# Tuning a nanobody against a DM13 domain-containing protein

The target is a DM13 domain-containing protein from Cyanophyceae.

Target sequence: MKLKSLAIFSTTALLLASCVGGTPSSQSSVPEASPTPAVSTETPMAQDIKPSGDFVAGEHPTQGMVRVVTENGQRYLDFDEAFKTDEGPDLFVLLHREQTPKSYQADNYVNLGELQQVSGTQRYAIPAEVNLADFGSVVIWCRQFNATFGYAALGT

Starting nanobody, numbered sequentially rather than by an antibody scheme: QVQLVETGGGLVQPGGSLRLSCTASGFTFTKVIDNWVRQAPGKGLEWLSSITVETGRILYADSVKGRFTISRDNAKNTLYLQMNSLQPDDTAVYFCAKMVDLGIDSALVYWGQGTQVTVSS

Modelled complex:
Amino acid sequence: MKLKSLAIFSTTALLLASCVGGTPSSQSSVPEASPTPAVSTETPMAQDIKPSGDFVAGEHPTQGMVRVVTENGQRYLDFDEAFKTDEGPDLFVLLHREQTPKSYQADNYVNLGELQQVSGTQRYAIPAEVNLADFGSVVIWCRQFNATFGYAALGT
Amino acid sequence: QVQLVETGGGLVQPGGSLRLSCTASGFTFTKVIDNWVRQAPGKGLEWLSSITVETGRILYADSVKGRFTISRDNAKNTLYLQMNSLQPDDTAVYFCAKMVDLGIDSALVYWGQGTQVTVSS
């Protein structure tokens, strides 16, 4: 068979995008989240009890921590300086509805944009309309190969 | 119909070099990332390098950085991989893959049939 056309929706060319080495088993639940001030209401320094999580490997080594912060009414995902993942093409940062991402249909995630760099501190704006209670993880996703590089379950 | 054909594989001794080519026909897209990917015997796929056709941005996997060089001839729509300092664990089938960017959540990937590279004394 010479040619394969792949759609990102669910028909991955599984023959080519192997998940064998990347079976994550993370169930690291940190208890708890914060008081959810209704959207963007922040008490100053209030609360560092915000959704956060440690990155774990998916199909690629991935480490570091991510947390939600609010500054001047705008919410962000902040990666810490220990963040690191592998080089790869076409990498994106997602908020995903599942704590352990299993599929990438468009209604399962919000795309926050291309990964800025494979290591170090970086920041991603969270759109104001996003209800964080609906999302279980932050994901580093290779769109073209439909590969989960790594993810961080939020508030677990 | 889109067709990608890899050439340039073969048997080479450790320390040797090969240059792979991937020639596209029927391919008219402009928002494209070109990739080289390999599959060693009994292993999964390993991404090696990519070049974004529109911008020229190049990326390498750590496993090949410094030894492999990706390039394109835009006039011939041909993708190249120069592989130097080859070692036995570079033995694999090498594929070119062209990802067409259809929007932030959507992409289409075309694959070649692959070319065998064997590094052996």
């Amino acid at each position: 068979m010479k040619l394969k056309s792949l759609a990102i929706f669910s028909t991955t060319a599984l023959l080519l995008a192997s998940c064998v080495g990347g079976t994550p088993s993370s169930q690291s639940s940190v208890p708890e989240a914060s008081p959810t001030p209704a959207v963007s209401t922040e008490t100053p320094m209030a609360q560092d009890i915000k959704p956060s999580g440690d990155f774990v490997a998916g199909e690629h080594p991935t480490q570091g921590m991510v947390r939600v912060v609010t500054e001047n009414g705008q919410r962000y995902l902040d990666f810490d300086e220990a963040f690191k993942t592998d080089e790869g093409p076409d990498l994106f940062v997602l908020l995903h509805r599942e704590q352990t991402p299993k599929s990438y249909q468009a209604d399962n995630y919000v795309n926050l944009g291309e990964l800025q760099q494979v290591s170090g501190t970086q920041r991603y704006a969270i759109p104001a309309e996003v209800n964080l209670a609906d999302f279980g993880s932050v994901v580093i996703w290779c769109r073209q190969f439909n590969a989960t590089f790594g993810y961080a379950a939020l508030g677990t | 119909q889109v067709q990608l054909v890899e050439t340039g594989g073969g048997l080479v001794q450790p320390g040797g070099s090969l240059r792979l080519s991937c020639t596209a026909s029927g391919f008219t897209f402009t928002k494209v990332i070109d990739n080289w990917v390999r599959q060693a015997p009994g292993k999964g796929l390993e991404w090696l390098s990519s070049i974004t056709v529109e911008t020229g941005r190049i990326l390498y996997a750590d496993s090949v950085k410094g030894r492999f060089t990706i390039s394109r001839d835009n006039a011939k729509n041909t993708l190249y991989l120069q592989m130097n300092s080859l070692q036995p664990d570079d033995t694999a089938v090498y594929f070119c893959a062209k990802m067409v960017d259809l929007g932030i959540d959507s992409a289409l990937v075309y694959w070649g049939q692959g070319t065998q590279v064997t590094v052996s004394s």

Every structure and binding outcome here comes from prediction, not from measurement.

## Step 1: S50W and S106D

If we introduce S50W and S106D, should we expect the binder to improve? No, expect a steep decline. In the starting design, Ser50 in CDR2 only grazes target Pro89, and Ser106 in CDR3 grazes target Arg143. With both mutated, no reliable binding pose emerges. A bulky tryptophan may not fit beside the target's Pro89 loop, though this step cannot separate the two mutations. The starting design remains the running best.

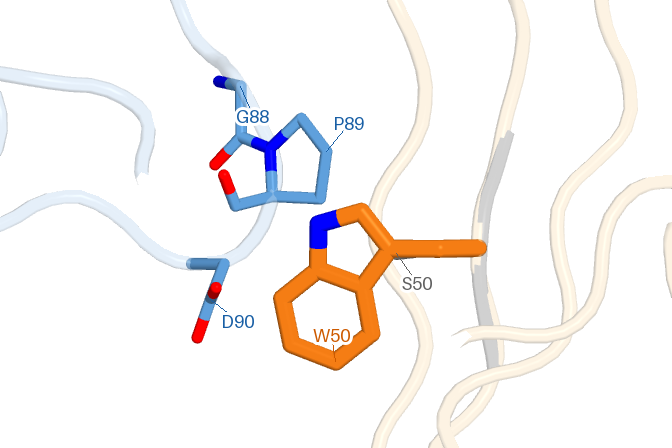
S50W near target Gly88, Pro89 and Asp90, with the old side chain gray, the new one orange and target residues blue. Dashes in these pictures mark polar contacts in a single prediction; some don't hold up in repeat predictions, and the text doesn't count them.

## Step 2: I33H and D105Y

Should I33H and D105Y go into affinity maturation? No, together they are predicted to undermine binding. Ile33 in CDR1 brushes target Asp90 and Gln144, whereas His33 finds no lasting partner. In CDR3, Asp105 hydrogen-bonds to and rests against target Tyr109. Tyr105 gives up that bond, lying against target Tyr109 and Asn111 and bonding to the Asn111 backbone as the binder shifts. Either mutation could be responsible, and neither is kept.

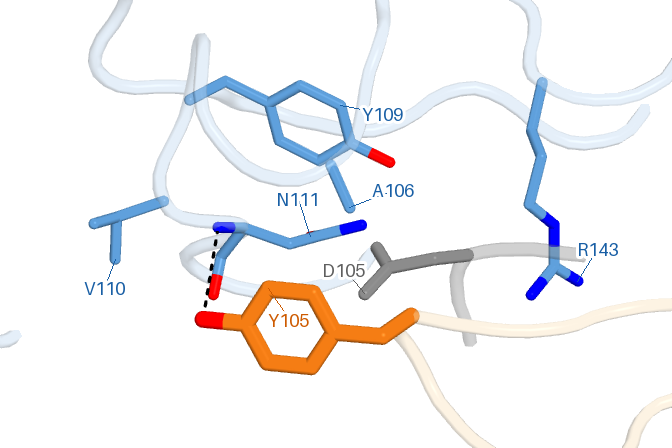
D105Y among target Tyr109, Asn111 and Arg143.

## Step 3: D101W

Is D101W tolerated without loss of affinity? No, predicted affinity falls sharply. Asp101 in CDR3 forms a salt bridge with Arg143, on a target helix. Tryptophan removes the negative charge and adds a large ring, and the variant cannot be placed on the target with confidence. The charge pair probably anchors the loop, although crowding could also explain the loss. Asp101 stays.

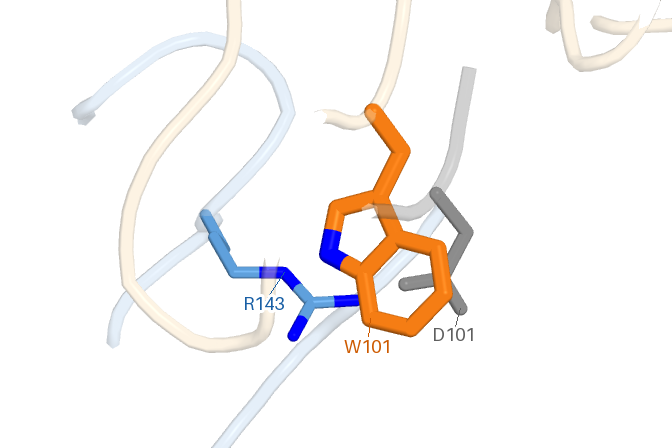
D101W beside target Arg143.

## Step 4: D105N and V109I

Should we expect a better binder from D105N with V109I? Yes, an improvement is expected. Binder Asn105 preserves the hydrogen bond and packing with target Tyr109 and adds a hydrogen bond to target Asn111. Unlike aspartate, its amide can donate as well as accept, which may suit these polar strand residues.

Further along CDR3, Val109 leans on target Gln144, while the larger Ile109 meets target Phe145, a natural hydrophobic partner. The pose adjusts, and binder Ile33 settles against target Asp90. Either mutation may supply the gain, and both enter the running best.

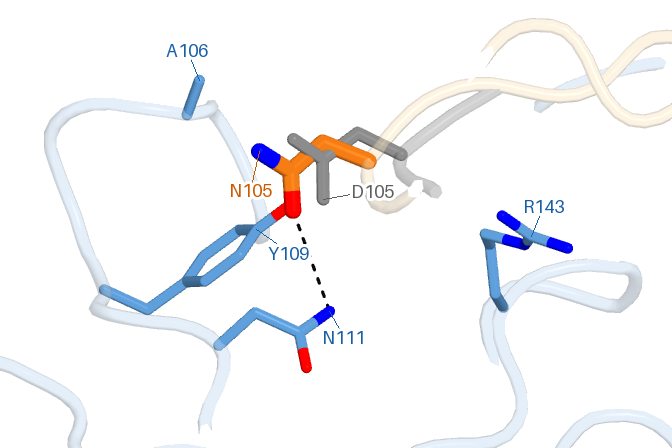
D105N with target Tyr109, Asn111 and Arg143.

## Step 5: S50N and I109T

Do S50N and I109T belong in affinity maturation? No, the pair weakens modelled binding. Binder Asn50 skims target Pro89 just as serine does. Binder Thr109, however, loses isoleucine's contact with target Phe145 and hardly reaches Gln144. The binder moves, and its Ile33 no longer rests on target Asp90. A smaller, more polar side chain beside the aromatic ring is the likelier cause, but it is not tested alone. Both mutations are dropped.

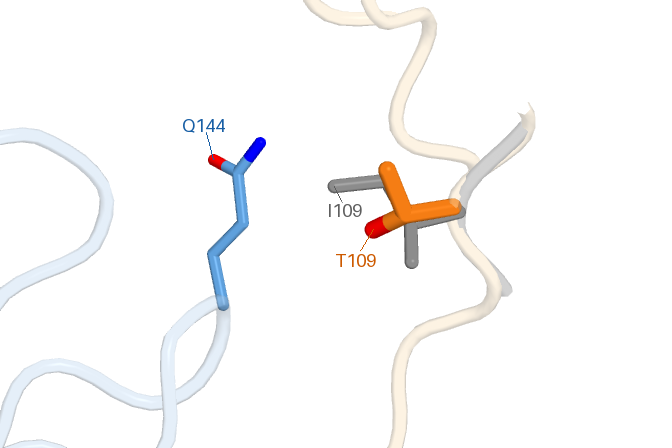
I109T near target Gln144.

## Step 6: L108I

Can the binder take L108I without losing affinity? Yes, predicted affinity is essentially unchanged. Neither leucine nor isoleucine at this CDR3 position holds a consistent contact with the target. Although the pose shifts, exchanging similar side chains that have no steady partner appears to matter little. The running best keeps Leu108.

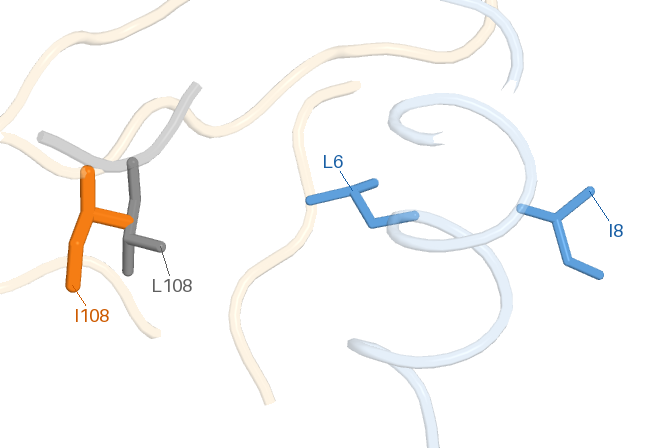
L108I with target Leu6 and Ile8.

## Step 7: I33R and L108E

If we make I33R and L108E, should the binder improve? Yes, expect an improvement. Binder Ile33 offers only a hydrocarbon surface to the negatively charged target Asp90. In a shifted pose, Arg33 keeps that packing and adds a salt bridge, despite coming close to the positive target Arg143. Binder Glu108, like the leucine it replaces, has no regular partner. The contacts point to the new charge pair, though a contribution from Glu108 cannot be excluded. Both mutations are carried forward.

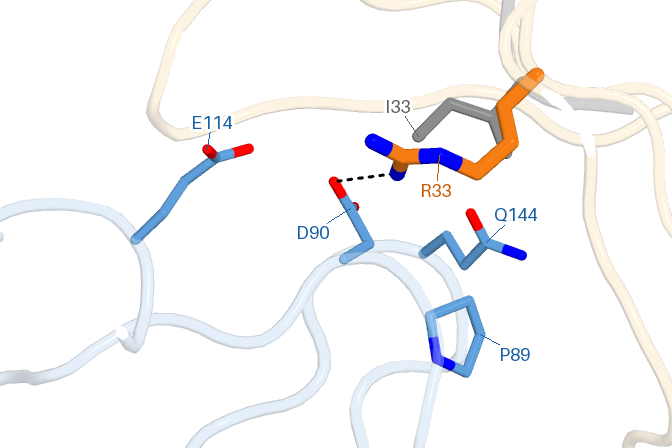
I33R among target Pro89, Asp90, Glu114 and Gln144.

## Step 8: M99E

Should M99E go into affinity maturation? No, it is predicted to damage binding severely. Met99 in CDR3 lies against target Gln144, and with glutamate there no convincing complex forms. One plausible reason is that a carboxylate is costly to bury, particularly with the target's acidic Asp90 in the neighborhood. The running best is unchanged.

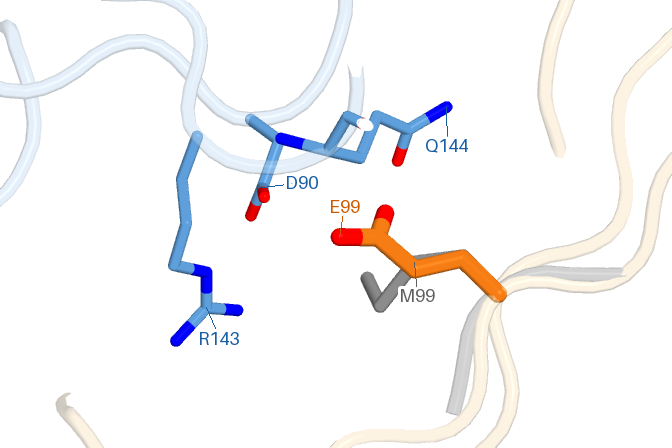
M99E near target Asp90, Arg143 and Gln144.

## Step 9: I104W and N105E

Does affinity survive I104W with N105E? No, the computed loss is large. Ile104 in CDR3 nestles against target Phe92 and Asn111 and makes backbone hydrogen bonds to Asn111 and Arg143. Next to it, binder Asn105 bonds to target Tyr109 and Asn111. The double mutant has no dependable pose. Tryptophan may be too large for this spot, and glutamate cannot donate hydrogen bonds as the amide does, so either could be at fault. Neither is kept.

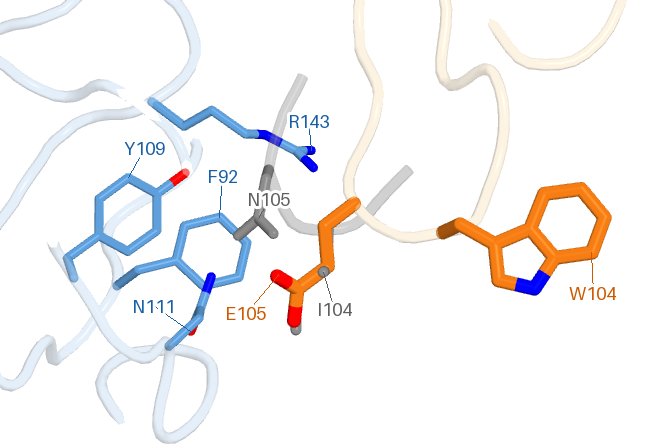
I104W and N105E with target Phe92, Tyr109, Asn111 and Arg143.

## Step 10: N35T

Would N35T be expected to improve the binder? No, expect a large decline. Asn35 in CDR1 hydrogen-bonds to target Gln144, which Thr35 scarcely touches. As the binder repositions, its Met99 gains contact with target Asp90, but its Ala107 comes away from target Arg143. Threonine is also polar, yet it is probably too short to make the same bond. Asn35 stays.

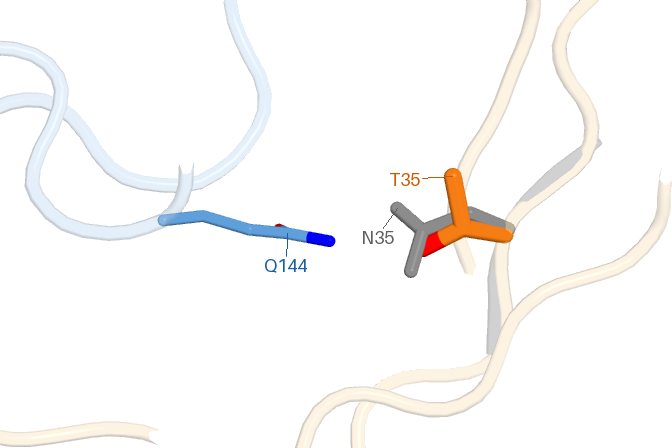
N35T beside target Gln144.

## Step 11: N35Q and M99W

Are N35Q and M99W worth taking into affinity maturation? No, predicted binding is far poorer. Binder Asn35 and Met99 both engage target Gln144, one through a hydrogen bond and the other through packing. Enlarging both leaves no trustworthy pose to inspect. Overcrowding around that glutamine is a reasonable guess, although the share of each mutation is unknown. Both are set aside.

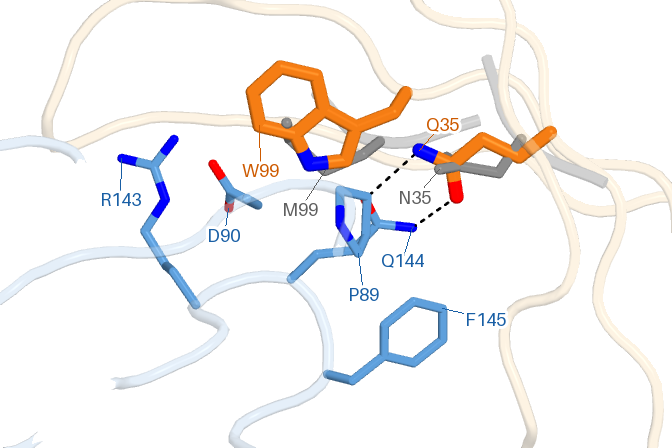
N35Q and M99W among target Pro89, Asp90, Arg143, Gln144 and Phe145.

## Step 12: R33K

Is R33K tolerated without loss of affinity? Yes, modelled affinity stays about level. Binder Lys33 retains the salt bridge to target Asp90 and adds one to target Glu114. It loses arginine's packing on Asp90, but also avoids the close approach to target Arg143. These differences may offset each other, suggesting that positive charge matters more here than exact shape. With no clear gain, the running best keeps Arg33.

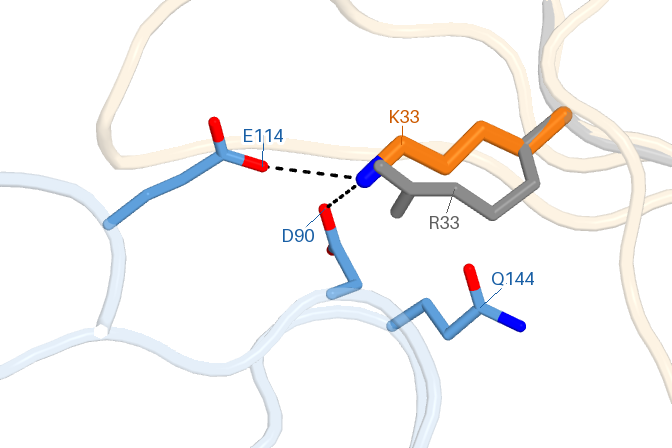
R33K with target Asp90, Glu114 and Gln144.

## Step 13: R57L and I104L

If we introduce R57L and I104L, should we expect stronger binding? No, expect a decline. Arg57 in CDR2 has a glancing contact with target Glu114 that Leu57 lacks. Binder Leu104 reproduces isoleucine's packing on target Phe92 and Asn111 and its backbone bonds, although the pose moves. The contacts do not clearly explain the result. A weaker long-range attraction to Glu114 or a subtly different fit at binder position 104 is possible. Neither mutation goes forward.

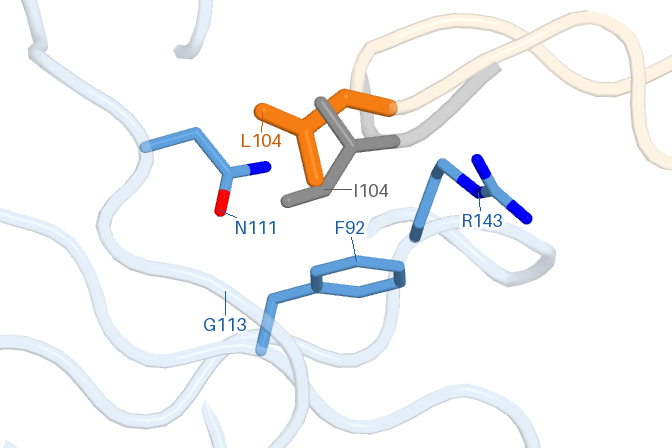
I104L among target Phe92, Asn111, Gly113 and Arg143.

## Step 14: G103S and S106D

Should G103S and S106D go into affinity maturation? They are optional, since predicted binding seems unaffected. Ser103 in CDR3 keeps glycine's backbone hydrogen bond to target Arg143. Binder Asp106 only brushes that arginine, as serine does, and forms no salt bridge despite its opposite charge. This tolerance makes S50W the likelier culprit in step 1, although the surrounding sequence differs. The running best stays as it is.

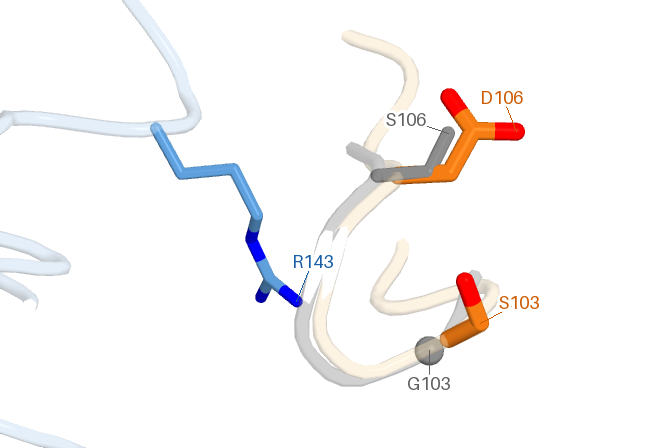
G103S and S106D near target Arg143.

## Step 15: M99S

Can M99S be made without sacrificing affinity? Yes, and predicted affinity even improves. Binder Met99 simply rests against target Gln144, whereas Ser99 keeps contact and adds a hydrogen bond. Binder Ala107 now also closes against Gln144. A small, neutral hydroxyl seems to suit the target's amide, which fits the poor showing of charged glutamate and of the pair containing bulky tryptophan. Ser99 joins the running best.

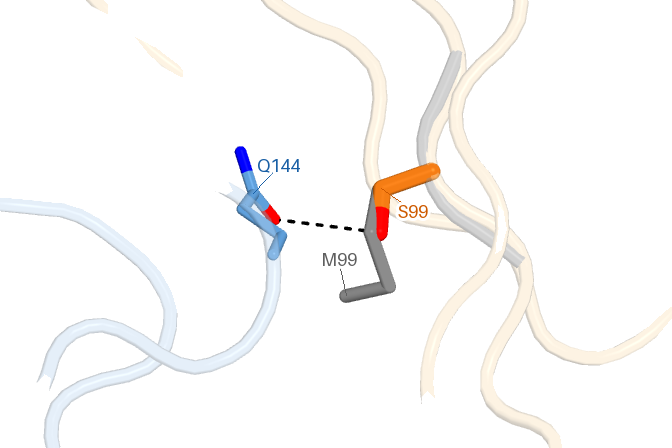
M99S beside target Gln144.

## Step 16: R33Y

Should we expect R33Y to improve the binder? No, a large decline is expected. In the running best, Arg33 forms a salt bridge with target Asp90 and also hydrogen-bonds to target Gln144. Tyr33 does neither and merely lies against Gln144.

The pose changes, bringing binder Asn35 against target Phe145 but undoing the Ser99 hydrogen bond and Ala107 packing with Gln144. Since lysine is tolerated here, the missing positive charge is a likely cause, perhaps compounded by the rigid ring. Arg33 is retained.

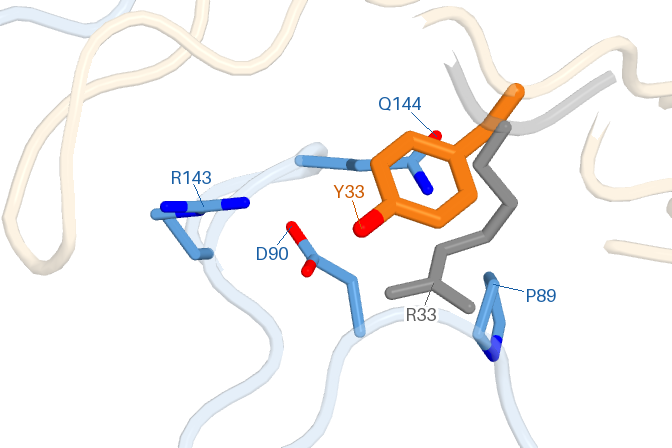
R33Y among target Pro89, Asp90, Arg143 and Gln144.

## Step 17: N35H

Does N35H deserve a place in affinity maturation? No, it greatly weakens computed binding. Binder His35 still hydrogen-bonds to target Gln144 and even adds packing against Pro89 and Gln144. However, the binder shifts, and its Arg33 loses both its packing on target Asp90 and its hydrogen bond to Gln144, while moving away from target Arg143. The larger ring appears to win local contacts at a neighbor's expense. Asn35 remains.

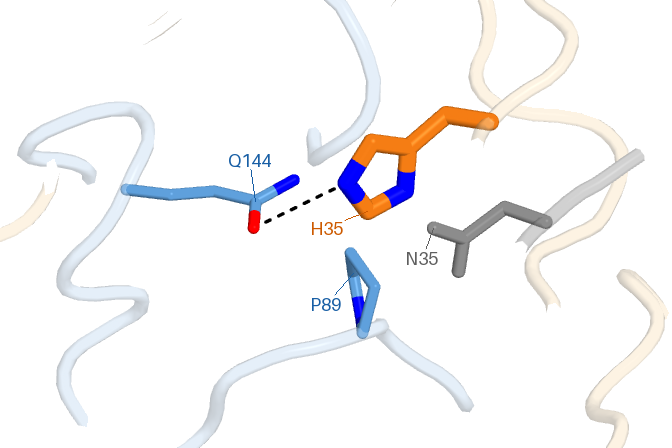
N35H with target Pro89 and Gln144.

## Step 18: G103S and S106H

Are G103S and S106H tolerated without loss of affinity? Yes, and affinity is predicted to rise. Binder Ser103 maintains the backbone bond to target Arg143, and His106, like serine, makes only a faint contact with it. The visible change lies elsewhere: the pose shifts, and binder Asp101 now presses against Arg143 while drawing near the like-charged target Asp90.

The mutated residues' own contacts do not explain the gain. Comparison with step 14 hints at histidine, but that variant also lacks Ser99, so the credit stays with the pair. Both enter the running best.

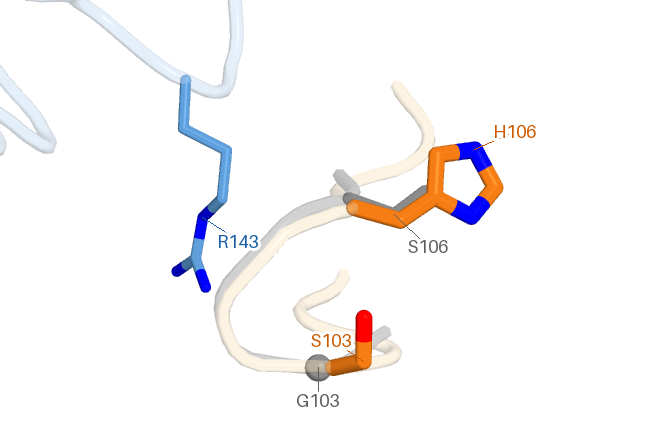
G103S and S106H near target Arg143.

## What this target wants from a binder

The best design overall carries I33R, M99S, G103S, D105N, S106H, L108E and V109I. It is predicted to bind far better than the starting nanobody, and its interface is modelled with confidence.

Final sequence: QVQLVETGGGLVQPGGSLRLSCTASGFTFTKVRDNWVRQAPGKGLEWLSSITVETGRILYADSVKGRFTISRDNAKNTLYLQMNSLQPDDTAVYFCAKSVDLSINHAEIYWGQGTQVTVSS

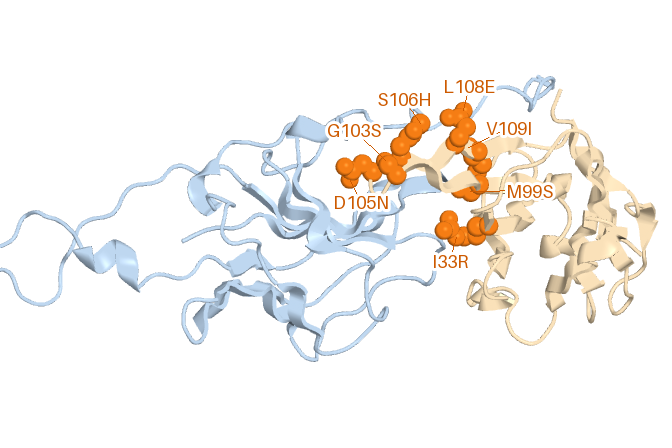
The final complex, with the target pale blue, the binder pale orange and side chains that differ from the start as orange spheres.

The predictions favor a binder built around the target's helical Arg143, Gln144 and Phe145. Arg143 takes a salt bridge from binder Asp101 and backbone hydrogen bonds from positions 103 and 104. Gln144 is best served by compact, neutral hydrogen-bonding side chains, here binder Asn35 and Ser99. Phe145 receives hydrophobic cover from binder Ile109 and the framework residues Trp47 and Trp111, with Trp47 also lying along the target loop from Glu87 to Pro89.

Around that core, the predictions favor arginine or lysine at binder position 33 to pair with target Asp90. They also favor keeping binder Ile104 against target Asn111, with a neutral amide at position 105 to bridge target Tyr109 and Asn111. Binder positions 106 and 108 make little direct contact and accept varied side chains.

The changes to avoid, according to the models, are tyrosine at binder position 33, threonine or histidine at 35, glutamate at 99 and tryptophan at 101. Tryptophan at 50, 99 or 104 and threonine at 109 are also suspect, though each is tested only alongside another mutation. Across this site, well-placed charges and hydrogen bonds are predicted to do more for binding than added bulk.